# Side-chain choices for a minibinder against a head protein

The target was a head protein of bacterial source, possibly a single domain of it: MFDGKPTSSYQDTIVENDGFWPDLNVGDFERRRGIPSKLDSEAVAFALAAAVSQVNIELLTVKAGFEAEGIAQAEAIPGLPNVLGKNSIVVLYEKAVFARAKADMVSEFASVTTKDAGDRVAESEQDITRRLLAESQQHLRALSGSSRCGVELL

The starting design was this 94-residue minibinder: SPKRETKQLQPVIIKSPDKIYYFGVTADNKVNILLDKDGKAWVNDGNPADLKNWKPAEMSDESKKKLIEAVKKGEPFIATVEQLSDDLYSVIVN

Computed backbone of the complex, before any changes:
């Protein structure tokens, strides 16, 4: 879990969200997704901010459904499993955002400059990006299904 | 004439102990707009993590105020973005 770095080596930067979805800590993204410490802190923050914006657009209908039920914050959605102090919707949201943010950063830290090692031993930038985007979409589909199940239980 | 596009942007705030950025991304994810704590505006028409691709933007005090208000409310806003040269943009917040 820990890479031996001090906690203070991760940035203390917040992407403040829209009031419904949780604010996200850029340092948490760096730690949980293994973002290289050599990358510029602003590049990481901008990637996360863009991913939040993109995910929020894709979840507009999901958010509207919960708000129509009188739920003002994703953290307040009732009747969900709780994992380490977070409900399953918040966990899926964070995973979807972090996967997408990392997918956008692959080109900034993955160097495929060596012709043999980059092609045969390490996964290509395109393959890594595709897998991360697919992970993000899987979590978004689960979020949409959770909302749909909640609304359609009758 | 330079290409001029009107776009809807989804806002977020990026906040650290010594910096605030007001950030907006278009719905098609092709244009990023940023206003820093010193009141300087920037546009990136590619990957926002590519720091070399942020170009300065001209933005009036009126547009800056509207952007900040929209971002603080968490509300989408509409901006007209025009590339004036290879290294300069203009942004008008509607």
């Amino acid at each position: 879990m820990f890479d031996g770095k001090p906690t203070s080596s991760y940035q203390d930067t917040i992407v403040e969200n829209d009031g419904f979805w949780p604010d996200l800590n850029v340092g948490d993204f760096e730690r949980r997704r293994g973002i290289p410490s050599k990358l510029d802190s602003e590049a990481v923050a901008f990637a996360l901010a863009a991913a939040v914006s993109q995910v929020n657009i894709e979840l507009l209908t999901v958010k509207a459904g919960f708000e129509a039920e009188g739920i003002a914050q994703a953290e307040a959605i009732p009747g969900l499993p709780n994992v380490l102090g977070k409900n399953s919707i918040v966990v899926l949201y964070e995973k979807a955002v972090f996967a997408r943010a990392k997918a956008d950063m692959v080109s900034e830290f993955a160097s495929v400059t060596t012709k043999d090692a980059g092609d045969r031993v390490a996964e290509s930038e395109q393959d890594i990006t595709r897998r991360l985007l697919a992970e993000s979409q899987q979590h978004l589909r689960a979020l949409s299904g959770s909302s749909r199940c909640g609304v359609e239980l009758l | 004439s330079p290409k001029r596009e009107t776009k809807q942007l989804q806002p977020v705030i990026i906040k650290s102990p010594d910096k605030i950025y007001y950030f907006g991304v278009t719905a098609d994810n092709k244009v990023n707009i940023l206003l820093d704590k010193d009141g300087k505006a920037w546009v990136n028409d590619g990957n926002p993590a590519d720091l070399k691709n942020w170009k300065p933007a001209e933005m009036s005090d009126e547009s800056k105020k509207k952007l900040i208000e929209a971002v603080k409310k968490g509300e989408p806003f509409i901006a007209t973005v025009e590339q004036l040269s290879d290294d300069l943009y203009s942004v008008i917040v509607n």

The site had two main parts. An exposed target strand, Ile14 to Glu16, paired with the binder's first strand through backbone hydrogen bonds. Beside it, a target helix presented Phe46, Ala49 and Ala50 to the binder's sheet and loops, with polar Glu42, Ser53 and Gln54 around that nonpolar patch.

All structures and binding effects here were predicted by computation, and none was measured. Each variant was built on, and compared with, the best design so far, the incumbent.

## The sheet and its neighboring loop

We begin with p.Gly24Ala, in the binder's second strand, which gave a predicted gain. Neither residue kept a steady hold on the target, so direct contact did not explain it. Alanine is less flexible than glycine and may have steadied the strand. Elsewhere, binder Gln10 gained packing with target Asn56, and binder Ala49 with target Met105, while binder Ile13 lost its packing with target Glu16. This variant became the incumbent.

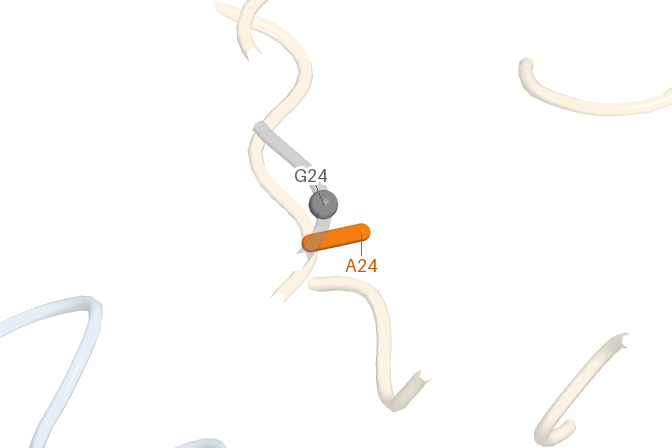
The p.Gly24Ala site is shown with old in gray and new in orange; target residues, blue in close-ups, were too distant to draw here. The close-ups each come from a single predicted structure, whose polar contacts are dashed; only those that persist from model to model count as bonds in the text.

The first-strand substitution p.Gln8Arg made no appreciable predicted difference. Glutamine had only grazed target Leu60, and arginine found no lasting partner for its charge. The incumbent stayed.

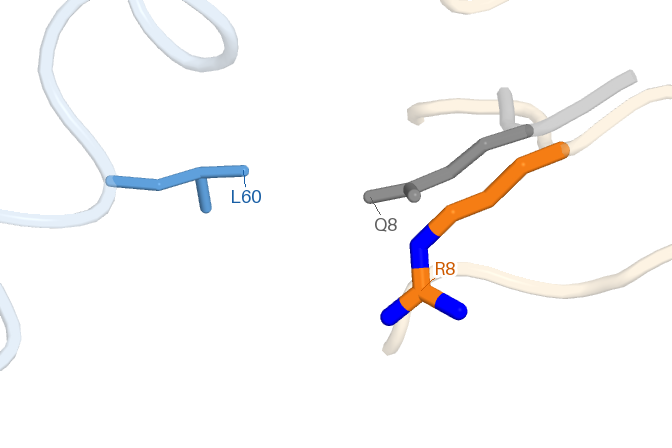
The substitution p.Gln8Arg is shown beside target Leu60.

The loop pair p.Pro48Ile and p.Asp50Tyr was strongly disfavored by the calculation. Isoleucine kept proline's contacts with target Phe46 and Ala50 and added Ala47, while tyrosine rested against target Glu108, which aspartate had scarcely reached. Between them, however, binder Ala49 lost target Ala43. Removing a rigid proline or adding bulk may have distorted the loop, though the contacts alone did not account for so large a loss.

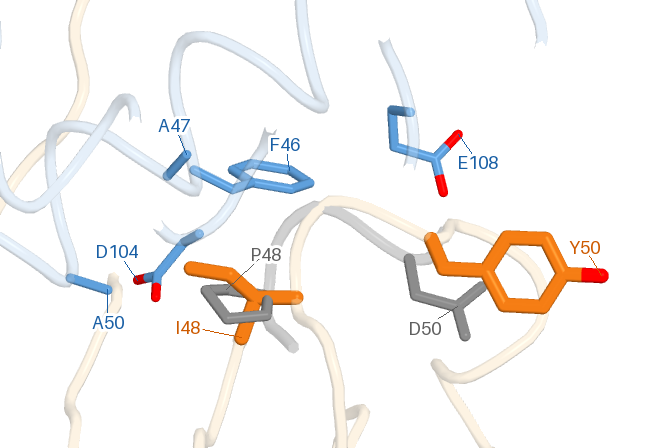
Both p.Pro48Ile and p.Asp50Tyr appear with target Phe46, Ala47, Ala50, Asp104 and Glu108.

Back in the first strand, p.Gln10Ser left predicted binding about level and was not retained. Serine lost target Asn56 but still met Ser53 and Ile57. The backbone hydrogen bond to target Ser53 survived too, which may explain why a shorter side chain sufficed.

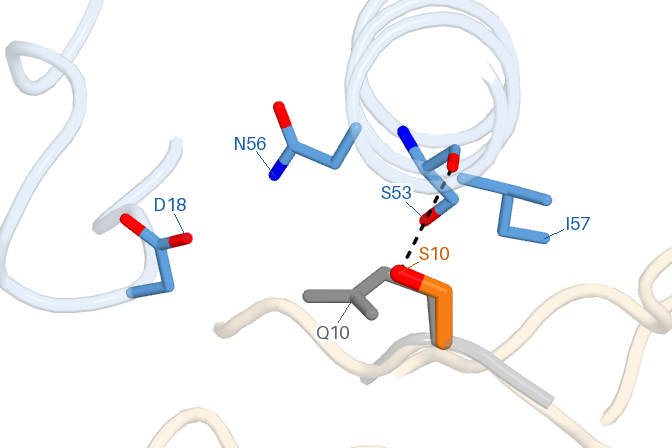
Target Asp18, Ser53, Asn56 and Ile57 are drawn around p.Gln10Ser.

For p.Val25Ala with p.Val93Ile, the predicted effect was positive. In the second strand, valine had touched target Ala50, Ser53 and Gln54, whereas alanine met only Ala50. Binder position 93, in the seventh strand, had no steady target contact either way. A smaller residue at 25 might have seated the sheet more comfortably, or Ile93 might have helped the fold. Their contributions were not separated, and both entered the incumbent.

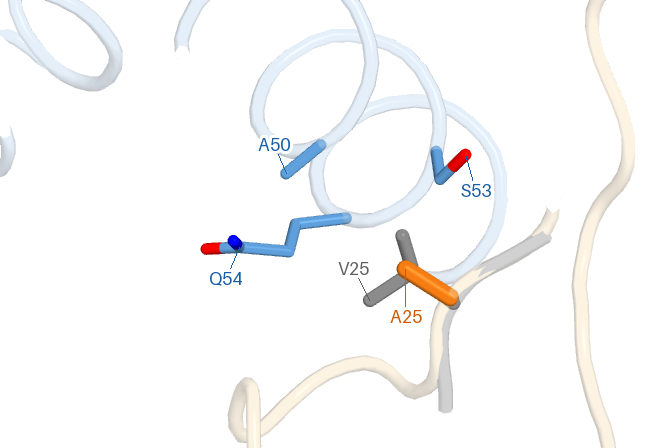
The substitution p.Val25Ala appears with target Ala50, Ser53 and Gln54.

## The strands facing the target helix

The calculation was indifferent to p.Ile14Val, so isoleucine stayed. In the binder's first strand it had lain against target Ala45, Phe46 and Ala49. Valine, one carbon smaller, only brushed target Thr13, Ile14, Ala45 and Ala49, suggesting that this position tolerated looser packing.

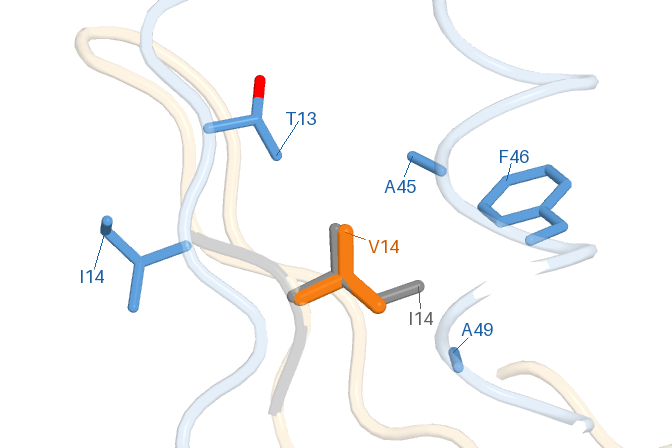
Target Thr13, Ile14, Ala45, Phe46 and Ala49 are shown around p.Ile14Val.

Combining p.Val12Trp and p.Tyr21Phe produced a large predicted loss. Valine had fitted among target Val15, Ala49 and Val52; tryptophan instead met Asn17, Val52, Ser53 and Asn56. Binder Gln10 lost its backbone hydrogen bond to target Ser53, perhaps through crowding. On the second strand, phenylalanine lacked the hydroxyl that had bonded to target Glu42, and it also lost target Phe46. Either substitution could have been costly.

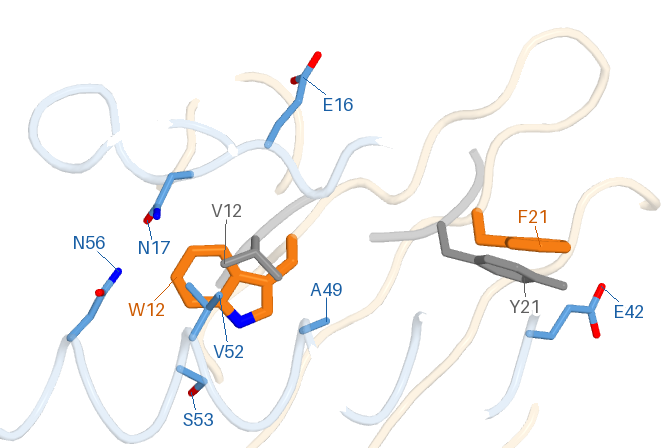
The pair p.Val12Trp and p.Tyr21Phe is shown with target residues including Glu42, Ala49, Val52 and Ser53.

The variant carrying p.Lys15Leu and p.Ala25Ile was a much poorer predicted binder. Leucine preserved the backbone pairing with target Ile14 and still touched Glu16, but could not replace lysine's salt bridge to that glutamate. Isoleucine traded target Ala50 for Ser53 and Gln54, and binder Asn29 lost its hydrogen bond to Gln54. Lost charge pairing and added bulk were both plausible causes.

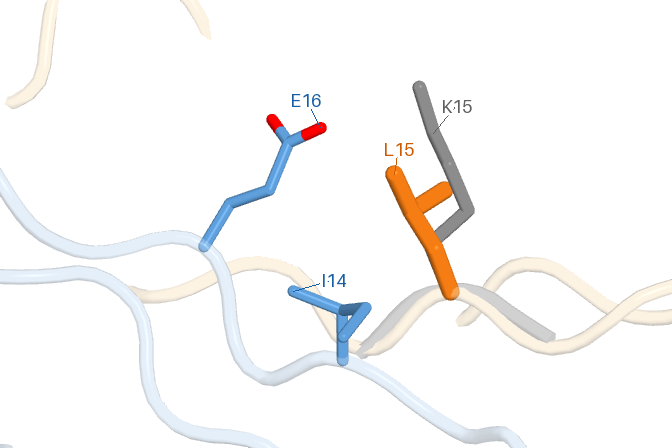
The substitution p.Lys15Leu is drawn with target Ile14 and Glu16.

With p.Gln10Arg and p.Asn47Trp, the design was expected to be a weaker binder. Arginine lay against target Ile57 and Leu60, giving up Asn56 and the backbone hydrogen bond to Ser53. In the binder's loop, tryptophan touched target Asp104 and Ser107 but lacked asparagine's hydrogen bond to the Asp104 backbone. The new packing apparently failed to offset what was lost, though neither substitution could be singled out.

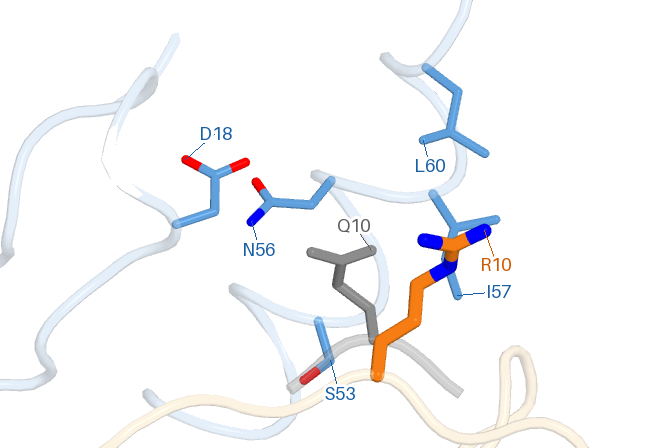
Target Asp18, Ser53, Asn56, Ile57 and Leu60 accompany p.Gln10Arg.

The pair p.Ala25Leu and p.Asn32Thr was disfavored by the calculation. Leucine kept target Ala50 and added Ser53, while threonine, in the third strand, lost asparagine's faint contact with Ala50. Among other shifts, binder Ala27 came away from target Ile57. This again suggested limited room at binder position 25, without isolating it.

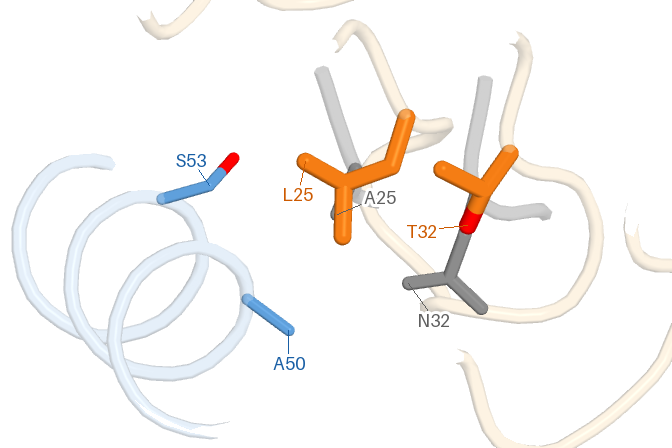
Both p.Ala25Leu and p.Asn32Thr are shown with target Ala50 and Ser53.

For p.Phe23Glu with p.Leu34Ile, the predicted effect was strongly negative. The second-strand phenylalanine had covered target Phe46, Ala49 and Ala50. Of these, glutamate kept only Ala49, although it formed a hydrogen bond to target Ser53. Binder position 34 touched target Phe46 with either side chain. The likelier cause was therefore the exchange of an aromatic ring for a charge, which is costly to bury against a nonpolar surface.

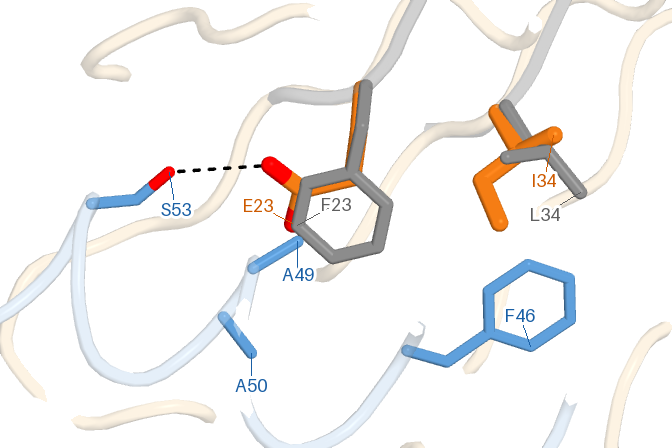
The substitutions p.Phe23Glu and p.Leu34Ile appear with target Phe46, Ala49, Ala50 and Ser53.

## The loops and the rim

Together, p.Ala27Gly and p.Ala70Leu were about neutral in the prediction. Without its methyl group, binder loop position 27 went from resting on target Ile57 to skimming Gln54 and Ile57. Position 70, in the binder's helix, had no steady target partner before or after. The incumbent was kept.

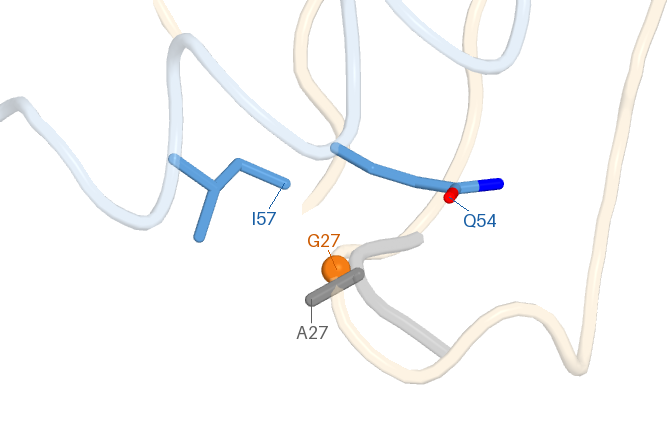
The substitution p.Ala27Gly is shown near target Gln54 and Ile57.

The variant with p.Leu34Ile and p.Ala49Phe was expected to bind about as well as the incumbent, which it did not replace. Binder position 34 again held target Phe46. In the loop, phenylalanine retained alanine's contacts with target Ala43 and Met105 and added Leu39, Val44, Ala47 and Glu108, while binder Ala25 lost target Ala50. The broader footprint brought no net advantage, though opposing effects could have cancelled.

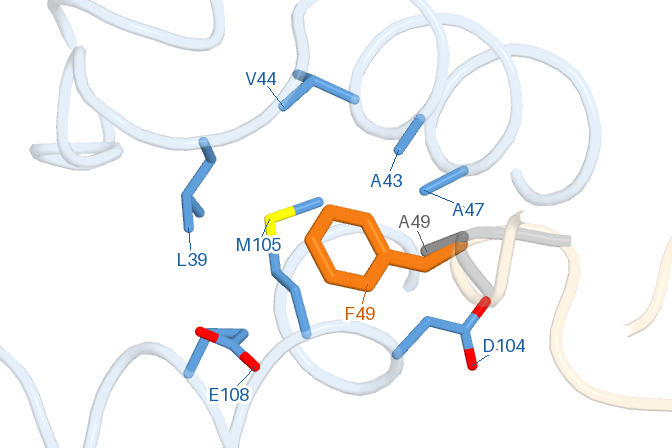
Target Leu39, Ala43, Val44, Ala47, Asp104, Met105 and Glu108 are drawn around p.Ala49Phe.

Pairing p.Gln8Trp with p.Thr26Ile led to a predicted loss. Tryptophan, like glutamine, only grazed target Ile57, and isoleucine lost threonine's light contacts with target Gln54 and Ile57. Binder Asn29 also lost its hydrogen bond to target Gln54, and binder Tyr21 its packing against target Glu42. The cost may thus have been indirect, with little packing from the new nonpolar side chains to repay it.

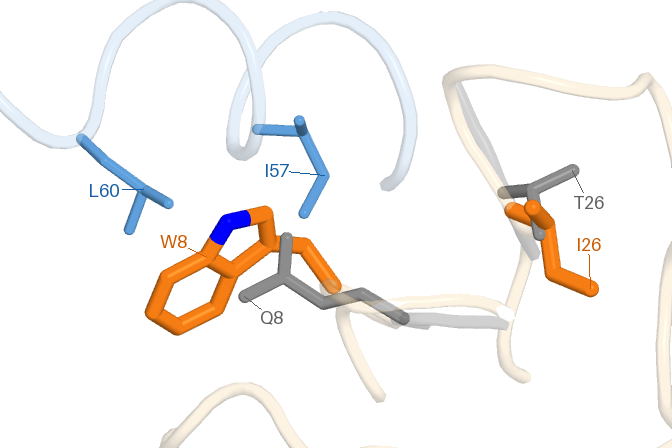
Both p.Gln8Trp and p.Thr26Ile appear with target Ile57 and Leu60.

The substitutions p.Asn32Ala and p.Gly46Lys left the prediction essentially unchanged and were not carried forward. Alanine dropped a marginal contact with target Ala50, and binder loop position 46 had no steady partner as glycine or lysine. The bond from binder Asn29 to target Gln54 vanished here too, so its absence alone probably did not explain the earlier losses.

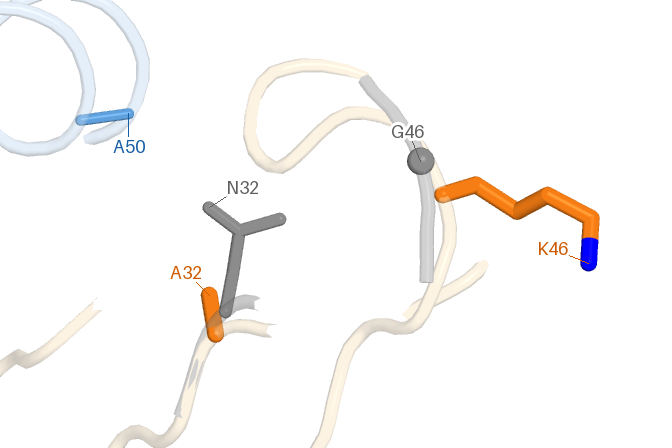
The pair p.Asn32Ala and p.Gly46Lys is drawn with target Ala50.

In the same loop, p.Asn47Tyr gave neither a predicted gain nor a loss, and the incumbent stood. Tyrosine stayed against target Asp104 without asparagine's hydrogen bond to its backbone. That bond seemed dispensable, which pointed to Arg10 or tryptophan's greater bulk as the trouble in the earlier pair.

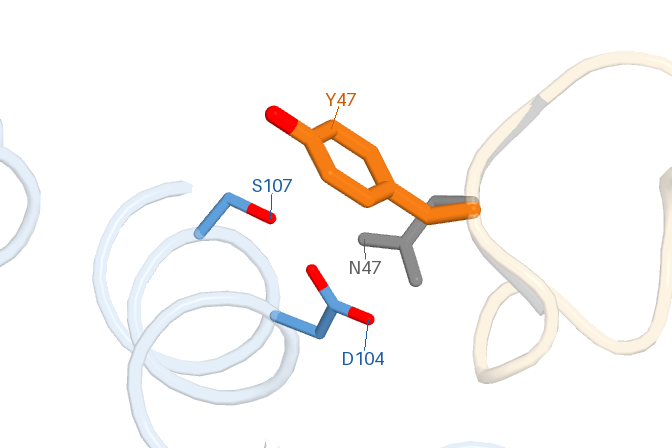
The substitution p.Asn47Tyr is shown with target Asp104 and Ser107.

## The interface as a whole

The best design carried p.Gly24Ala, p.Val25Ala and p.Val93Ile, and was a far better predicted binder than the start.

Its sequence was: SPKRETKQLQPVIIKSPDKIYYFAATADNKVNILLDKDGKAWVNDGNPADLKNWKPAEMSDESKKKLIEAVKKGEPFIATVEQLSDDLYSVIIN

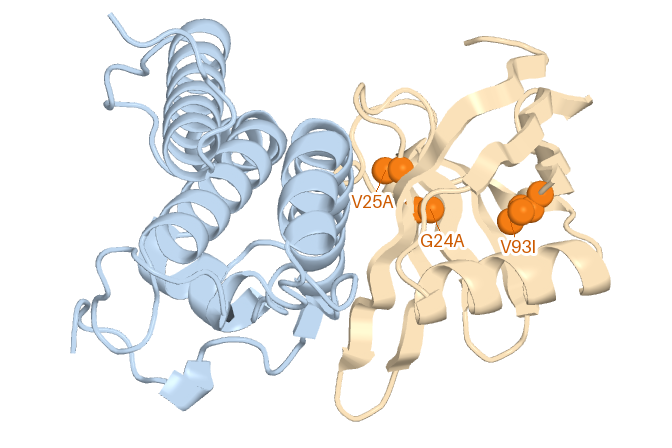
The final complex is shown with the target pale blue, the binder pale orange and side chains that differed from the start as orange spheres.

What did this target want? The predictions favored a nonpolar face over target Phe46, Ala49 and Ala50, built from aromatic Phe23 and aliphatic Val12, Ile14 and Leu34 of the binder. Binder Pro48, Leu51 and Trp54 also gathered around target Phe46, although the last two were never varied. Alanine was preferred to glycine at binder position 24, and a small residue appeared to suit 25, on evidence from paired substitutions only.

Around that core, the favored design kept backbone hydrogen bonds at binder positions 10, 13 and 15. It met target Glu16 with the positive charge of binder Lys15, and target Glu42 with binder Lys19 and the hydroxyl of Tyr21.

The calculation disfavored variants that put charge at binder position 23, added bulk at 12 or 25, or removed Pro48, the Lys15 charge or the Tyr21 hydroxyl, each tested alongside another change. At the rim, larger side chains brought no predicted gain, even when they touched more of the target.